How does a binder grip a surface that offers aromatic rings, acidic side chains and exposed backbone side by side? Rings need nonpolar cover, while charges and peptide groups need partners to replace the water they lose. This is the problem posed by the divalent-cation tolerance protein CutA from Deefgea, and the binder here is a nanobody. Every structure and every verdict on binding below comes from computation, with no experiment behind it.

The target sequence is: MTTPTEILIVWCNCPDHATATHLASGLVKEKLAACVNVLPAVESIYHWENRLENATEVPLMIKTTRANYCQLENWLQTHHPYTIAEIIATPVTAGLPAYLNWVRTATAENI

The starting nanobody is: QVQLQESGGGLVQAGGSLRLSCAASGNTRYANLMGWYRQAPGKEREFVAAINYNGNIEYADSVKGRFTISRDNAKNTVYLQMNSLKPEDTAVYYCASILSGYWGQGTQVTVSS

Co-folded model of the target and the binder:
């Protein structure tokens, strides 16, 4: 039985659509994620090395498990072009049981 | 957006050592996987070594045990320590931001017999 808190939504911003689709495909092929949504571009405003930056980024919304998170994070850090990639997770607090079970089974080979 | 400047090339006798540096400037956010390639006259450019921001390293087989790549993230600089140099190591050495596709201008390394 998969509880909701075993499932994570992981966010990761990419510099462009080509990178976003490449990383999304890699995560699913490696069974580190069950599904990755490539979202419409956003405007990101942040400081980097004492400069205010304004960049267009493409967010990834990644569905995975707590058990896969560390391997997923390492894979992203290795393949992401950023030195410090945005990789943050929130737990799923409720969800359709059949969907939550699907996320677990789709990524189970890595457990 | 990332400018890469190599330094440290030169002439050295076989068996000697050189240390190459690659300073990254501009938007260094895009400089995760950094590395070195080399190109000898009349040959294709070949991979030498790479290091990512977290310190994970890869070497070409031809340089394992002789070359050491390192980086100083505070200085945005990557180093290639080349020991036990051979005449076949003679080439122009290029620094690259591999996943982002930025290249330096190259620095000449010449190893005399």
């Amino acid at each position: 039985m998969t509880t909701p808190t075993e499932i994570l939504i992981v966010w990761c911003n990419c510099p462009d659509h080509a990178t976003a689709t490449h990383l999304a495909s890699g995560l699913v092929k490696e069974k580190l994620a069950a599904c990755v949504n490539v979202l419409p571009a956003v405007e990101s405003i942040y400081h980097w090395e004492n400069r205010l930056e304004n960049a267009t980024e493409v967010p990834l919304m990644i569905k995975t498990t707590r058990a896969n998170y560390c391997q997923l994070e390492n894979w992203l850090q290795t393949h992401h072009p950023y030195t410090i990639a945005e990789i943050i997770a929130t737990p799923v607090t409720a969800g359709l049981p059949a969907y939550l079970n699907w996320v677990r089974t789709a990524t189970a080979e890595n457990i | 957006q990332v400018q890469l400047q190599e330094s440290g090339g030169g002439l050295v006798q076989a068996g000697g050592s050189l240390r190459l540096s690659c300073a990254a400037s501009g938007n260094t956010r895009y400089a995760n996987l950094m590395g070195w390639y080399r190109q000898a006259p009349g040959k294709e450019r070949e991979f030498v070594a790479a290091i990512n921001y977290n310190g994970n390293i890869e070497y070409a087989d031809s340089v394992k045990g002789r070359f050491t790549i390192s980086r100083d993230n505070a200085k945005n600089t990557v180093y290639l320590q080349m020991n036990s140099l051979k005449p076949e190591d003679t080439a122009v050495y290029y620094c690259a931001s591999i996943l982002s596709g930025y290249w330096g201008q190259g620095t000449q390394v010449t190893v005399s017999s």

Numbering runs sequentially along each chain, without an antibody scheme. Each round mutates the parent, the best design so far.

At the start, the binder's CDR1 makes most of the contacts. Its R29 lies against target Y46, W48 and Y82, hydrogen bonds to Y46, forms a salt bridge with E57 and pairs backbones with T83. Binder N32 hydrogen bonds to the backbone of target Q77, H80, P81 and Y82, where a helix gives way to a loop, and rests against P81, Y82 and T83.

What happens with N27G and A31F in CDR1? Predicted affinity is essentially unchanged, and the parent stays. N27 only grazes target W48 and E53, and glycine makes no lasting contact. F31, though much larger than alanine, still just brushes target P81 and T83. Elsewhere, binder T28 settles against target E49, while N32 loses its bond to Y82 and its packing on T83.

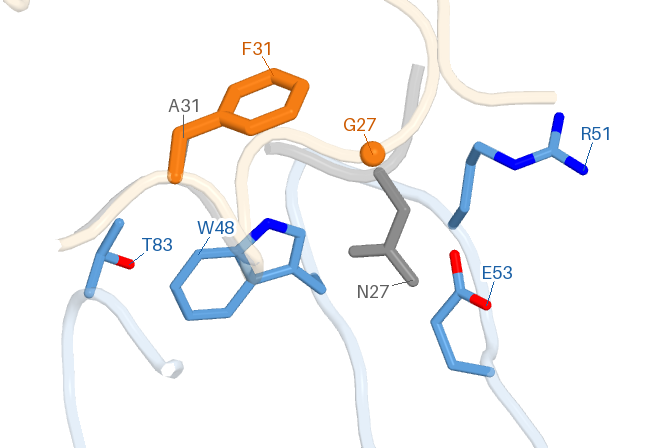
A31F and N27G with target W48, R51, E53 and T83, showing old side chains in gray, new ones in orange and target residues in blue. The close-ups each come from a single predicted structure, whose polar contacts are dashed; the discussion ignores those that don't recur across predictions.

What does S100W do in CDR3? It brings a large predicted loss. Serine only skims target P81, and with tryptophan the binder has no reliable placement. The old contact is too faint to explain this.

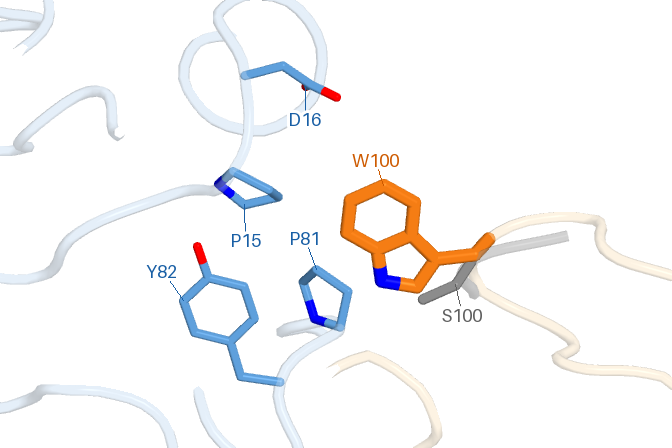
S100W with target P15, D16, P81 and Y82.

How do T28D and A31L fare in CDR1? The pair is expected to reduce affinity, and the pose becomes uncertain. T28 hydrogen bonds to target E49, so aspartate may set one negative charge against another, although the leucine's share cannot be separated.

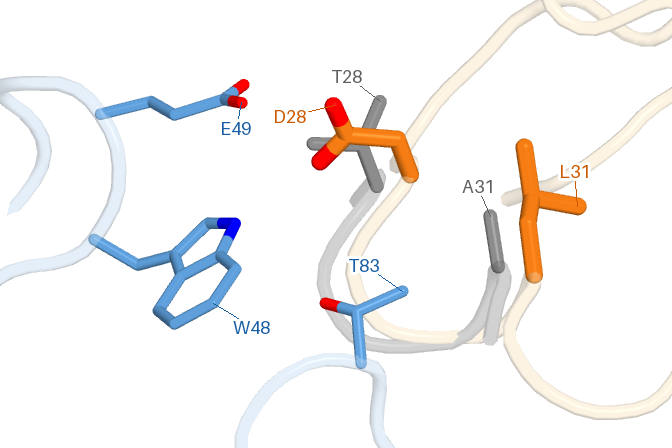
T28D and A31L with target W48, E49 and T83.

What about Y30I with N32Q, also in CDR1? Predicted affinity is far lower, with no dependable pose. Y30 lies against target P15 and Y82, and isoleucine removes its ring. Glutamine keeps the amide of N32 but extends it by a carbon, perhaps overshooting the target backbone.

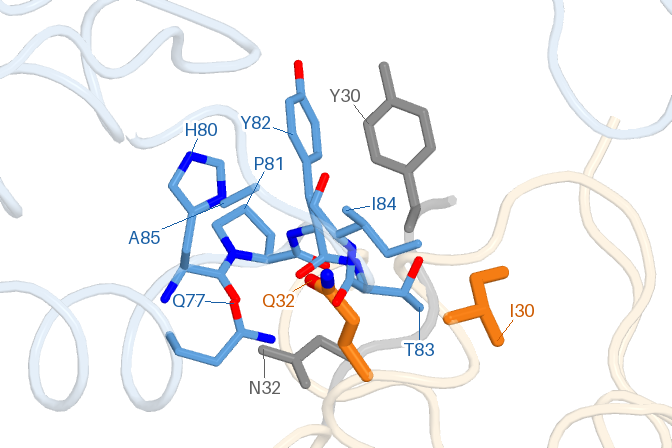
N32Q and Y30I overlaid on the parent's pose, with target Q77, H80, P81, Y82 and T83.

And R29Y with N32T? The variant comes out far behind in the prediction and finds no settled position. Tyrosine cannot replace the salt bridge to target E57, and threonine lacks the amide that reaches the target backbone. Either could be responsible.

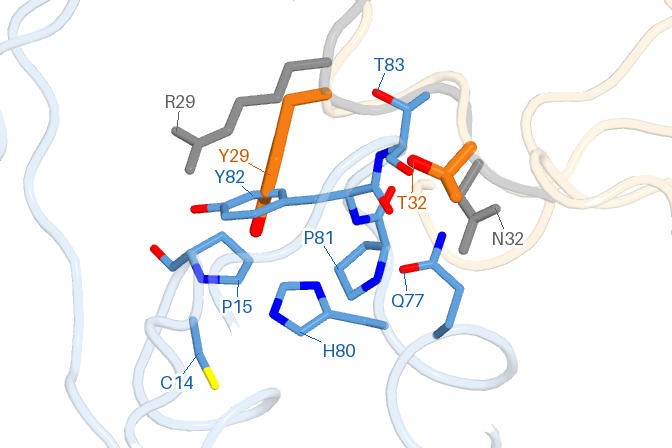
R29Y and N32T overlaid on the parent's pose, with target Q77, H80, P81, Y82 and T83.

What follows from N27Y in CDR1 and Y53N in CDR2? The combination is computed to be unfavorable, leaving the pose unresolved. It adds a ring beside target W48, where N27 makes little contact, and removes the ring that rests on target T83. Lost packing is one plausible cause.

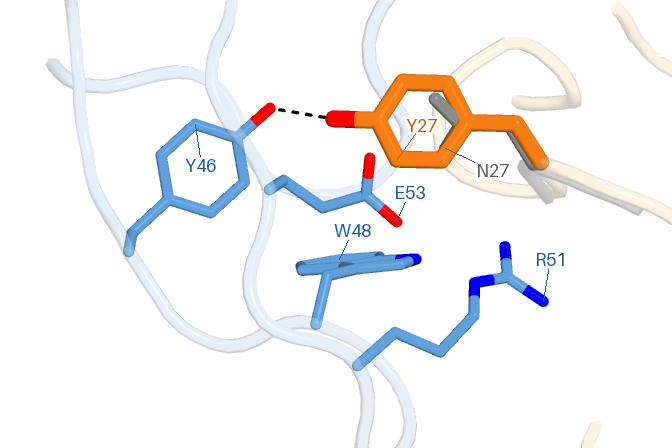
N27Y with target Y46, W48, R51 and E53.

How does the binder respond to G26A in CDR1 and L99R in CDR3? Predicted affinity is lower, and no clear pose emerges. G26 hardly reaches target R51, whereas L99 covers target H79 and P81. A charge may suit those rings poorly, but replacing glycine could also constrain CDR1.

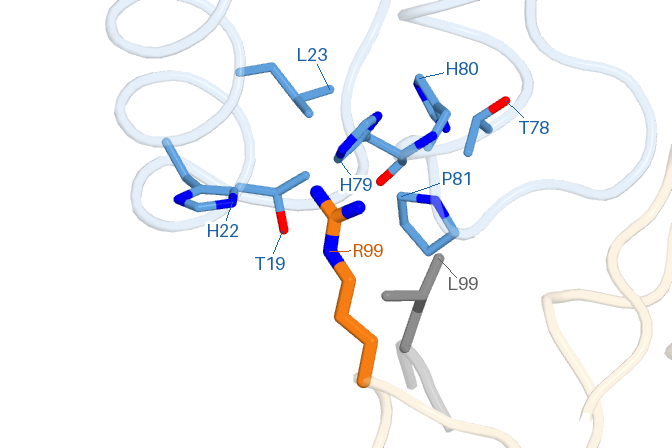
L99R overlaid on the parent's pose, with target T78, H79, H80 and P81.

What does I57T do in CDR2? It is expected to enhance affinity, and this design becomes the parent. Neither isoleucine nor threonine holds a contact with the target, and binder N32 loses its bond to target Y82 and its packing on T83. The contacts do not explain the gain.

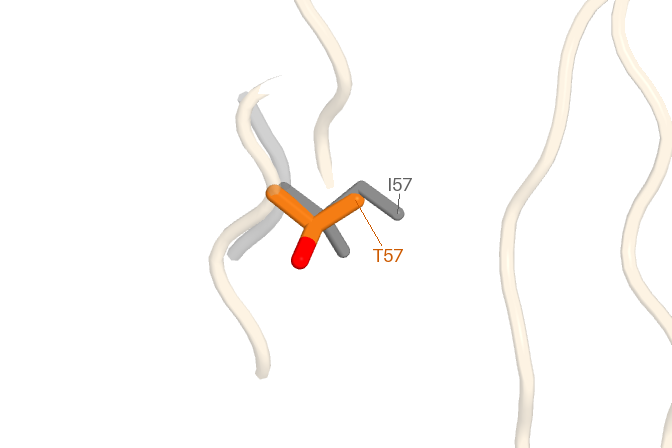
I57T, with no target residue near enough to be drawn.

Where do Y53F in CDR2 and L99E in CDR3 lead? They lead to a large predicted loss and an uncertain pose. Phenylalanine keeps the ring that meets target T83 but drops its hydroxyl. Glutamate puts a charge where leucine covers target H79 and P81, which is the more drastic chemical change, though neither is tested alone.

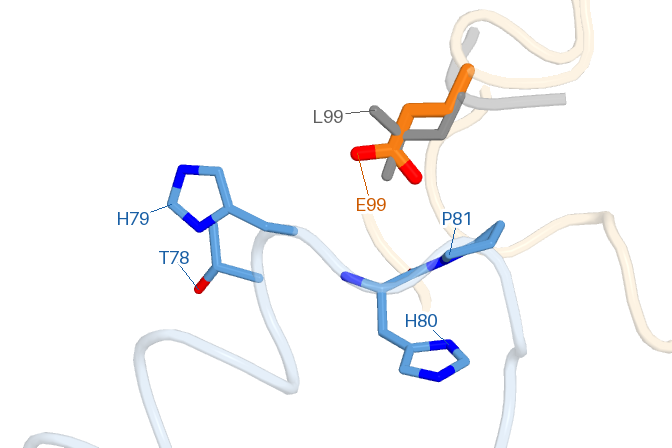
L99E with target T78, H79, H80 and P81.

What about R29M and N32V in CDR1? They are computed to be strongly unfavorable, with no trustworthy placement. Methionine offers length and valine compactness, but neither side chain can reproduce the salt bridge to target E57 or the bonds to the Q77 and H80 backbone.

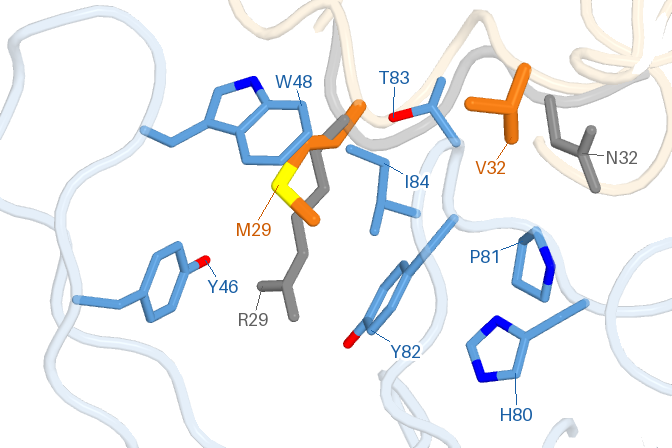
R29M and N32V overlaid on the parent's pose, with target Y46, W48, H80, P81 and Y82.

How do Y30V and A31L fare in the same loop? They come out ahead in the prediction, and both pass into the new parent. By this stage Y30 packs only against target Y82, and valine preserves that contact, suggesting the ring is dispensable. L31, like alanine, merely brushes target P81 and T83. No new contact accounts for the gain, and neither mutation can claim it alone.

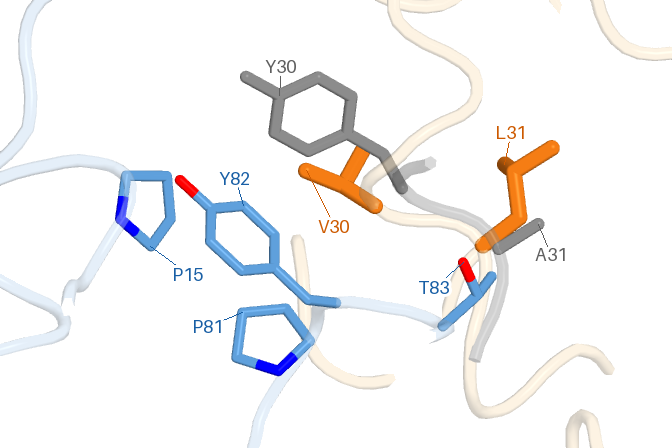
Y30V and A31L with target P15, P81, Y82 and T83.

What does Y53L do by itself? Predicted affinity falls steeply, and the pose is no longer secure. Leucine is hydrophobic but lacks the flat ring and hydroxyl of tyrosine, so nonpolar character alone seems insufficient against target T83.

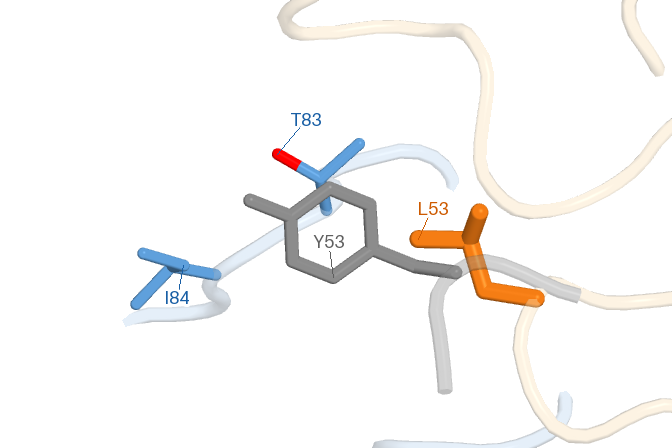
Y53L with target T83 and I84.

How does S100W behave in the present parent? It is again computed to be strongly unfavorable. The serine's faint touch on target P81 gives way to an undetermined pose, so the mutations adopted so far do not make tryptophan acceptable.

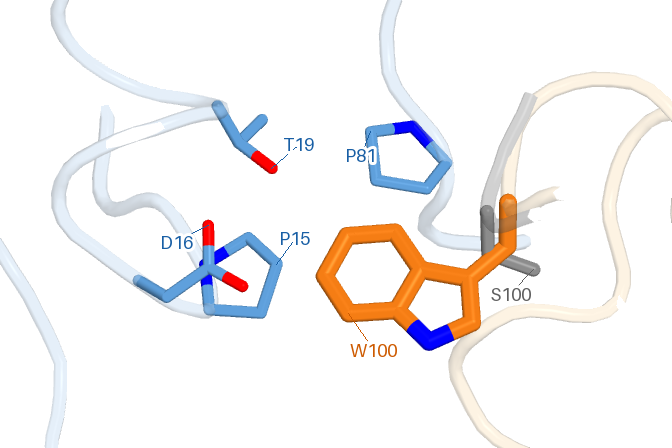
S100W with target P15, D16, T19 and P81.

And Y53R? This is a large predicted loss, without a credible pose. Arginine has a planar tip, but it is charged and flexible, and apparently cannot stand in for the tyrosine on target T83.

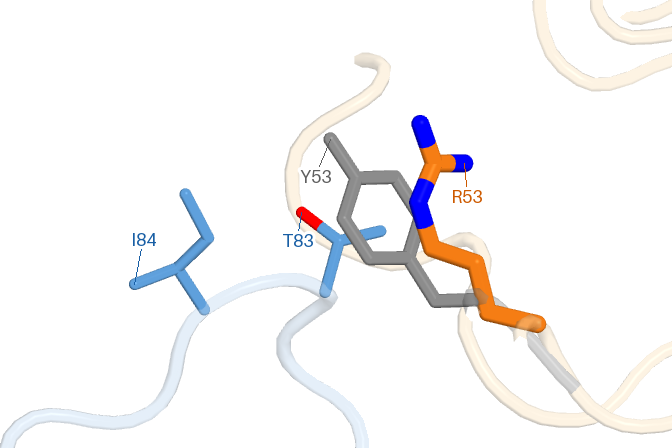
Y53R with target T83 and I84.

What comes of T28L and R29V in CDR1? The pair is expected to reduce affinity sharply, and the binder's position is unclear. In this parent, T28 hydrogen bonds to both target W48 and E49. Leucine has no hydroxyl to offer, and valine has neither the reach nor the charge of R29.

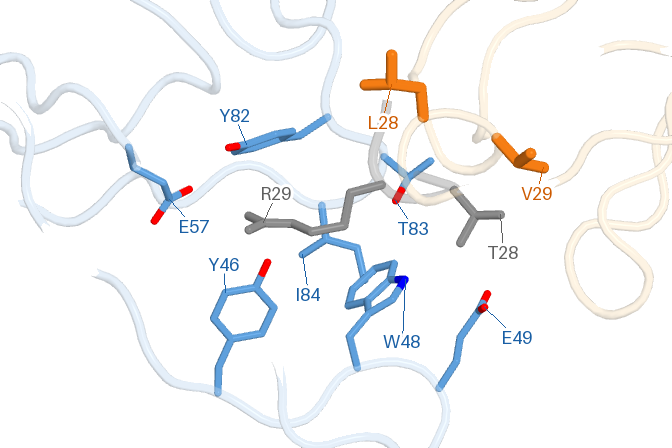
R29V and T28L overlaid on the parent's pose, with target Y46, W48, E49, E57 and Y82.

What about R29L in CDR1 with S100L in CDR3? The variant falls far behind in the prediction and lacks a reliable pose. Leucine at 29 might cover target aromatics but cannot pair with E57, while leucine at 100 adds bulk near target P81. Either change could contribute.

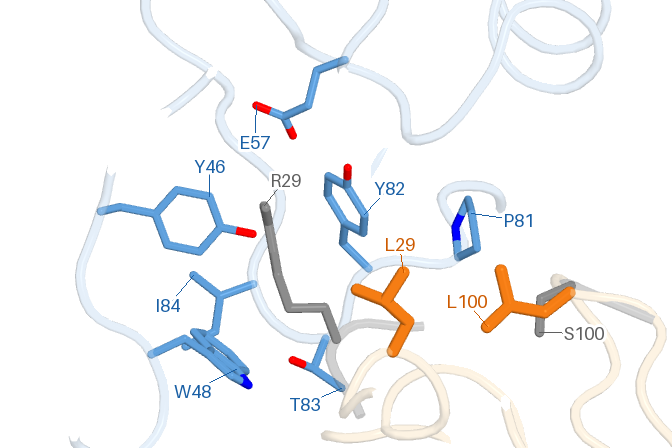
R29L and S100L overlaid on the parent's pose, with target Y46, W48, E57, P81 and Y82.

What does S100R do? Predicted affinity is lower. Arginine goes well beyond serine's light contact, lying against target P15 and P81 and forming a salt bridge with D16. The cost of desolvating and ordering it may outweigh these additions, and more contacts need not mean a better design.

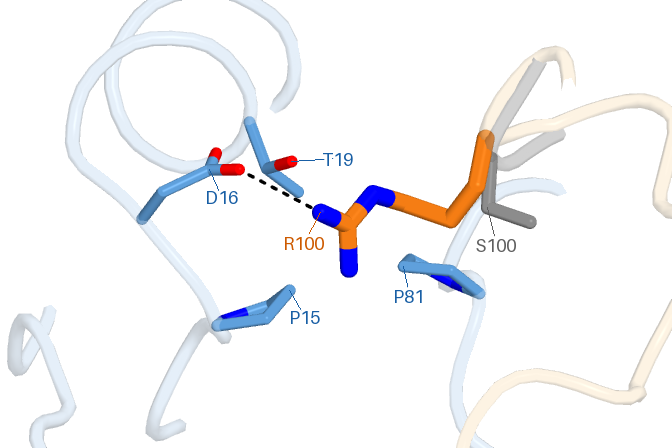
S100R with target P15, D16, T19 and P81.

How do Y53Q and N54Y fare in CDR2? They bring a large predicted loss, with no well-defined pose. The ring on target T83 is removed, and another appears where N54 only grazes target Q77. Shifting the tyrosine by one position does not appear to replace it.

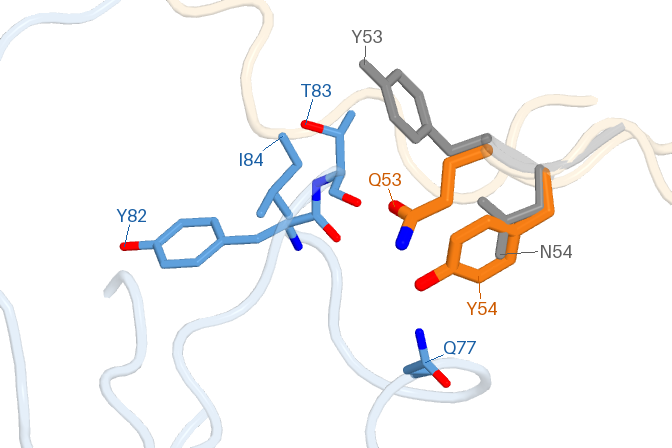
Y53Q and N54Y overlaid on the parent's pose, with target Q77, Y82, T83 and I84.

What happens with S100W and G101D together in CDR3? The pair is computed to be favorable, and both mutations are kept. Where serine hardly reaches target P81, tryptophan now lies across P15, D16 and P81. Neither G101 nor D101 holds a target contact, yet S100W alone is a large predicted loss in this same parent. Aspartate may therefore shape the loop so that the ring fits, although G101D is never tested alone.

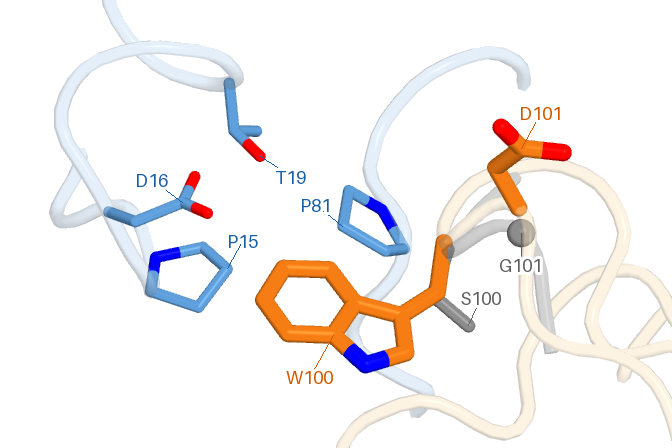
S100W and G101D with target P15, D16, T19 and P81.

This design is the best overall, carrying Y30V, A31L, I57T, S100W and G101D. Its predicted affinity is far higher than that of the start, though its modelled interface is only moderately certain.

Its sequence is: QVQLQESGGGLVQAGGSLRLSCAASGNTRVLNLMGWYRQAPGKEREFVAAINYNGNTEYADSVKGRFTISRDNAKNTVYLQMNSLKPEDTAVYYCASILWDYWGQGTQVTVSS

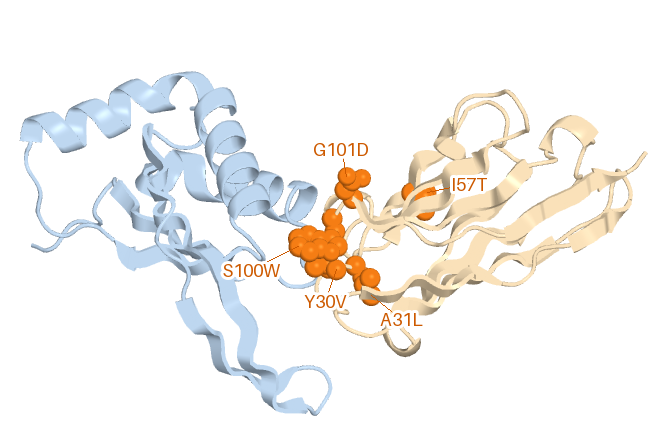
The whole final complex, with the target in pale blue, the binder in pale orange and side chains that differ from the start as orange spheres.

So what does this target want? The predictions favor arginine at binder position 29, spanning target Y46, W48 and Y82 to pair with E57, and asparagine at 32, bonding to the backbone around the helix end. They favor threonine at 28 for target W48 and E49, with framework N76 also bonding to E49, and leucine at 99 over target H79 and P81. Positions 28, 29, 32 and 99 change only in double mutants, so their individual importance is inferred. Tyrosine at 53, on target T83, has firmer support, since both single replacements are large predicted losses.

The predictions also favor valine at 30 against target Y82, together with leucine at 31, threonine at 57 away from the interface, and tryptophan at 100 when aspartate follows it. They argue against stripping the polar groups from 28, 29 and 32, placing charge at 99, replacing Y53, or enlarging position 100 on its own.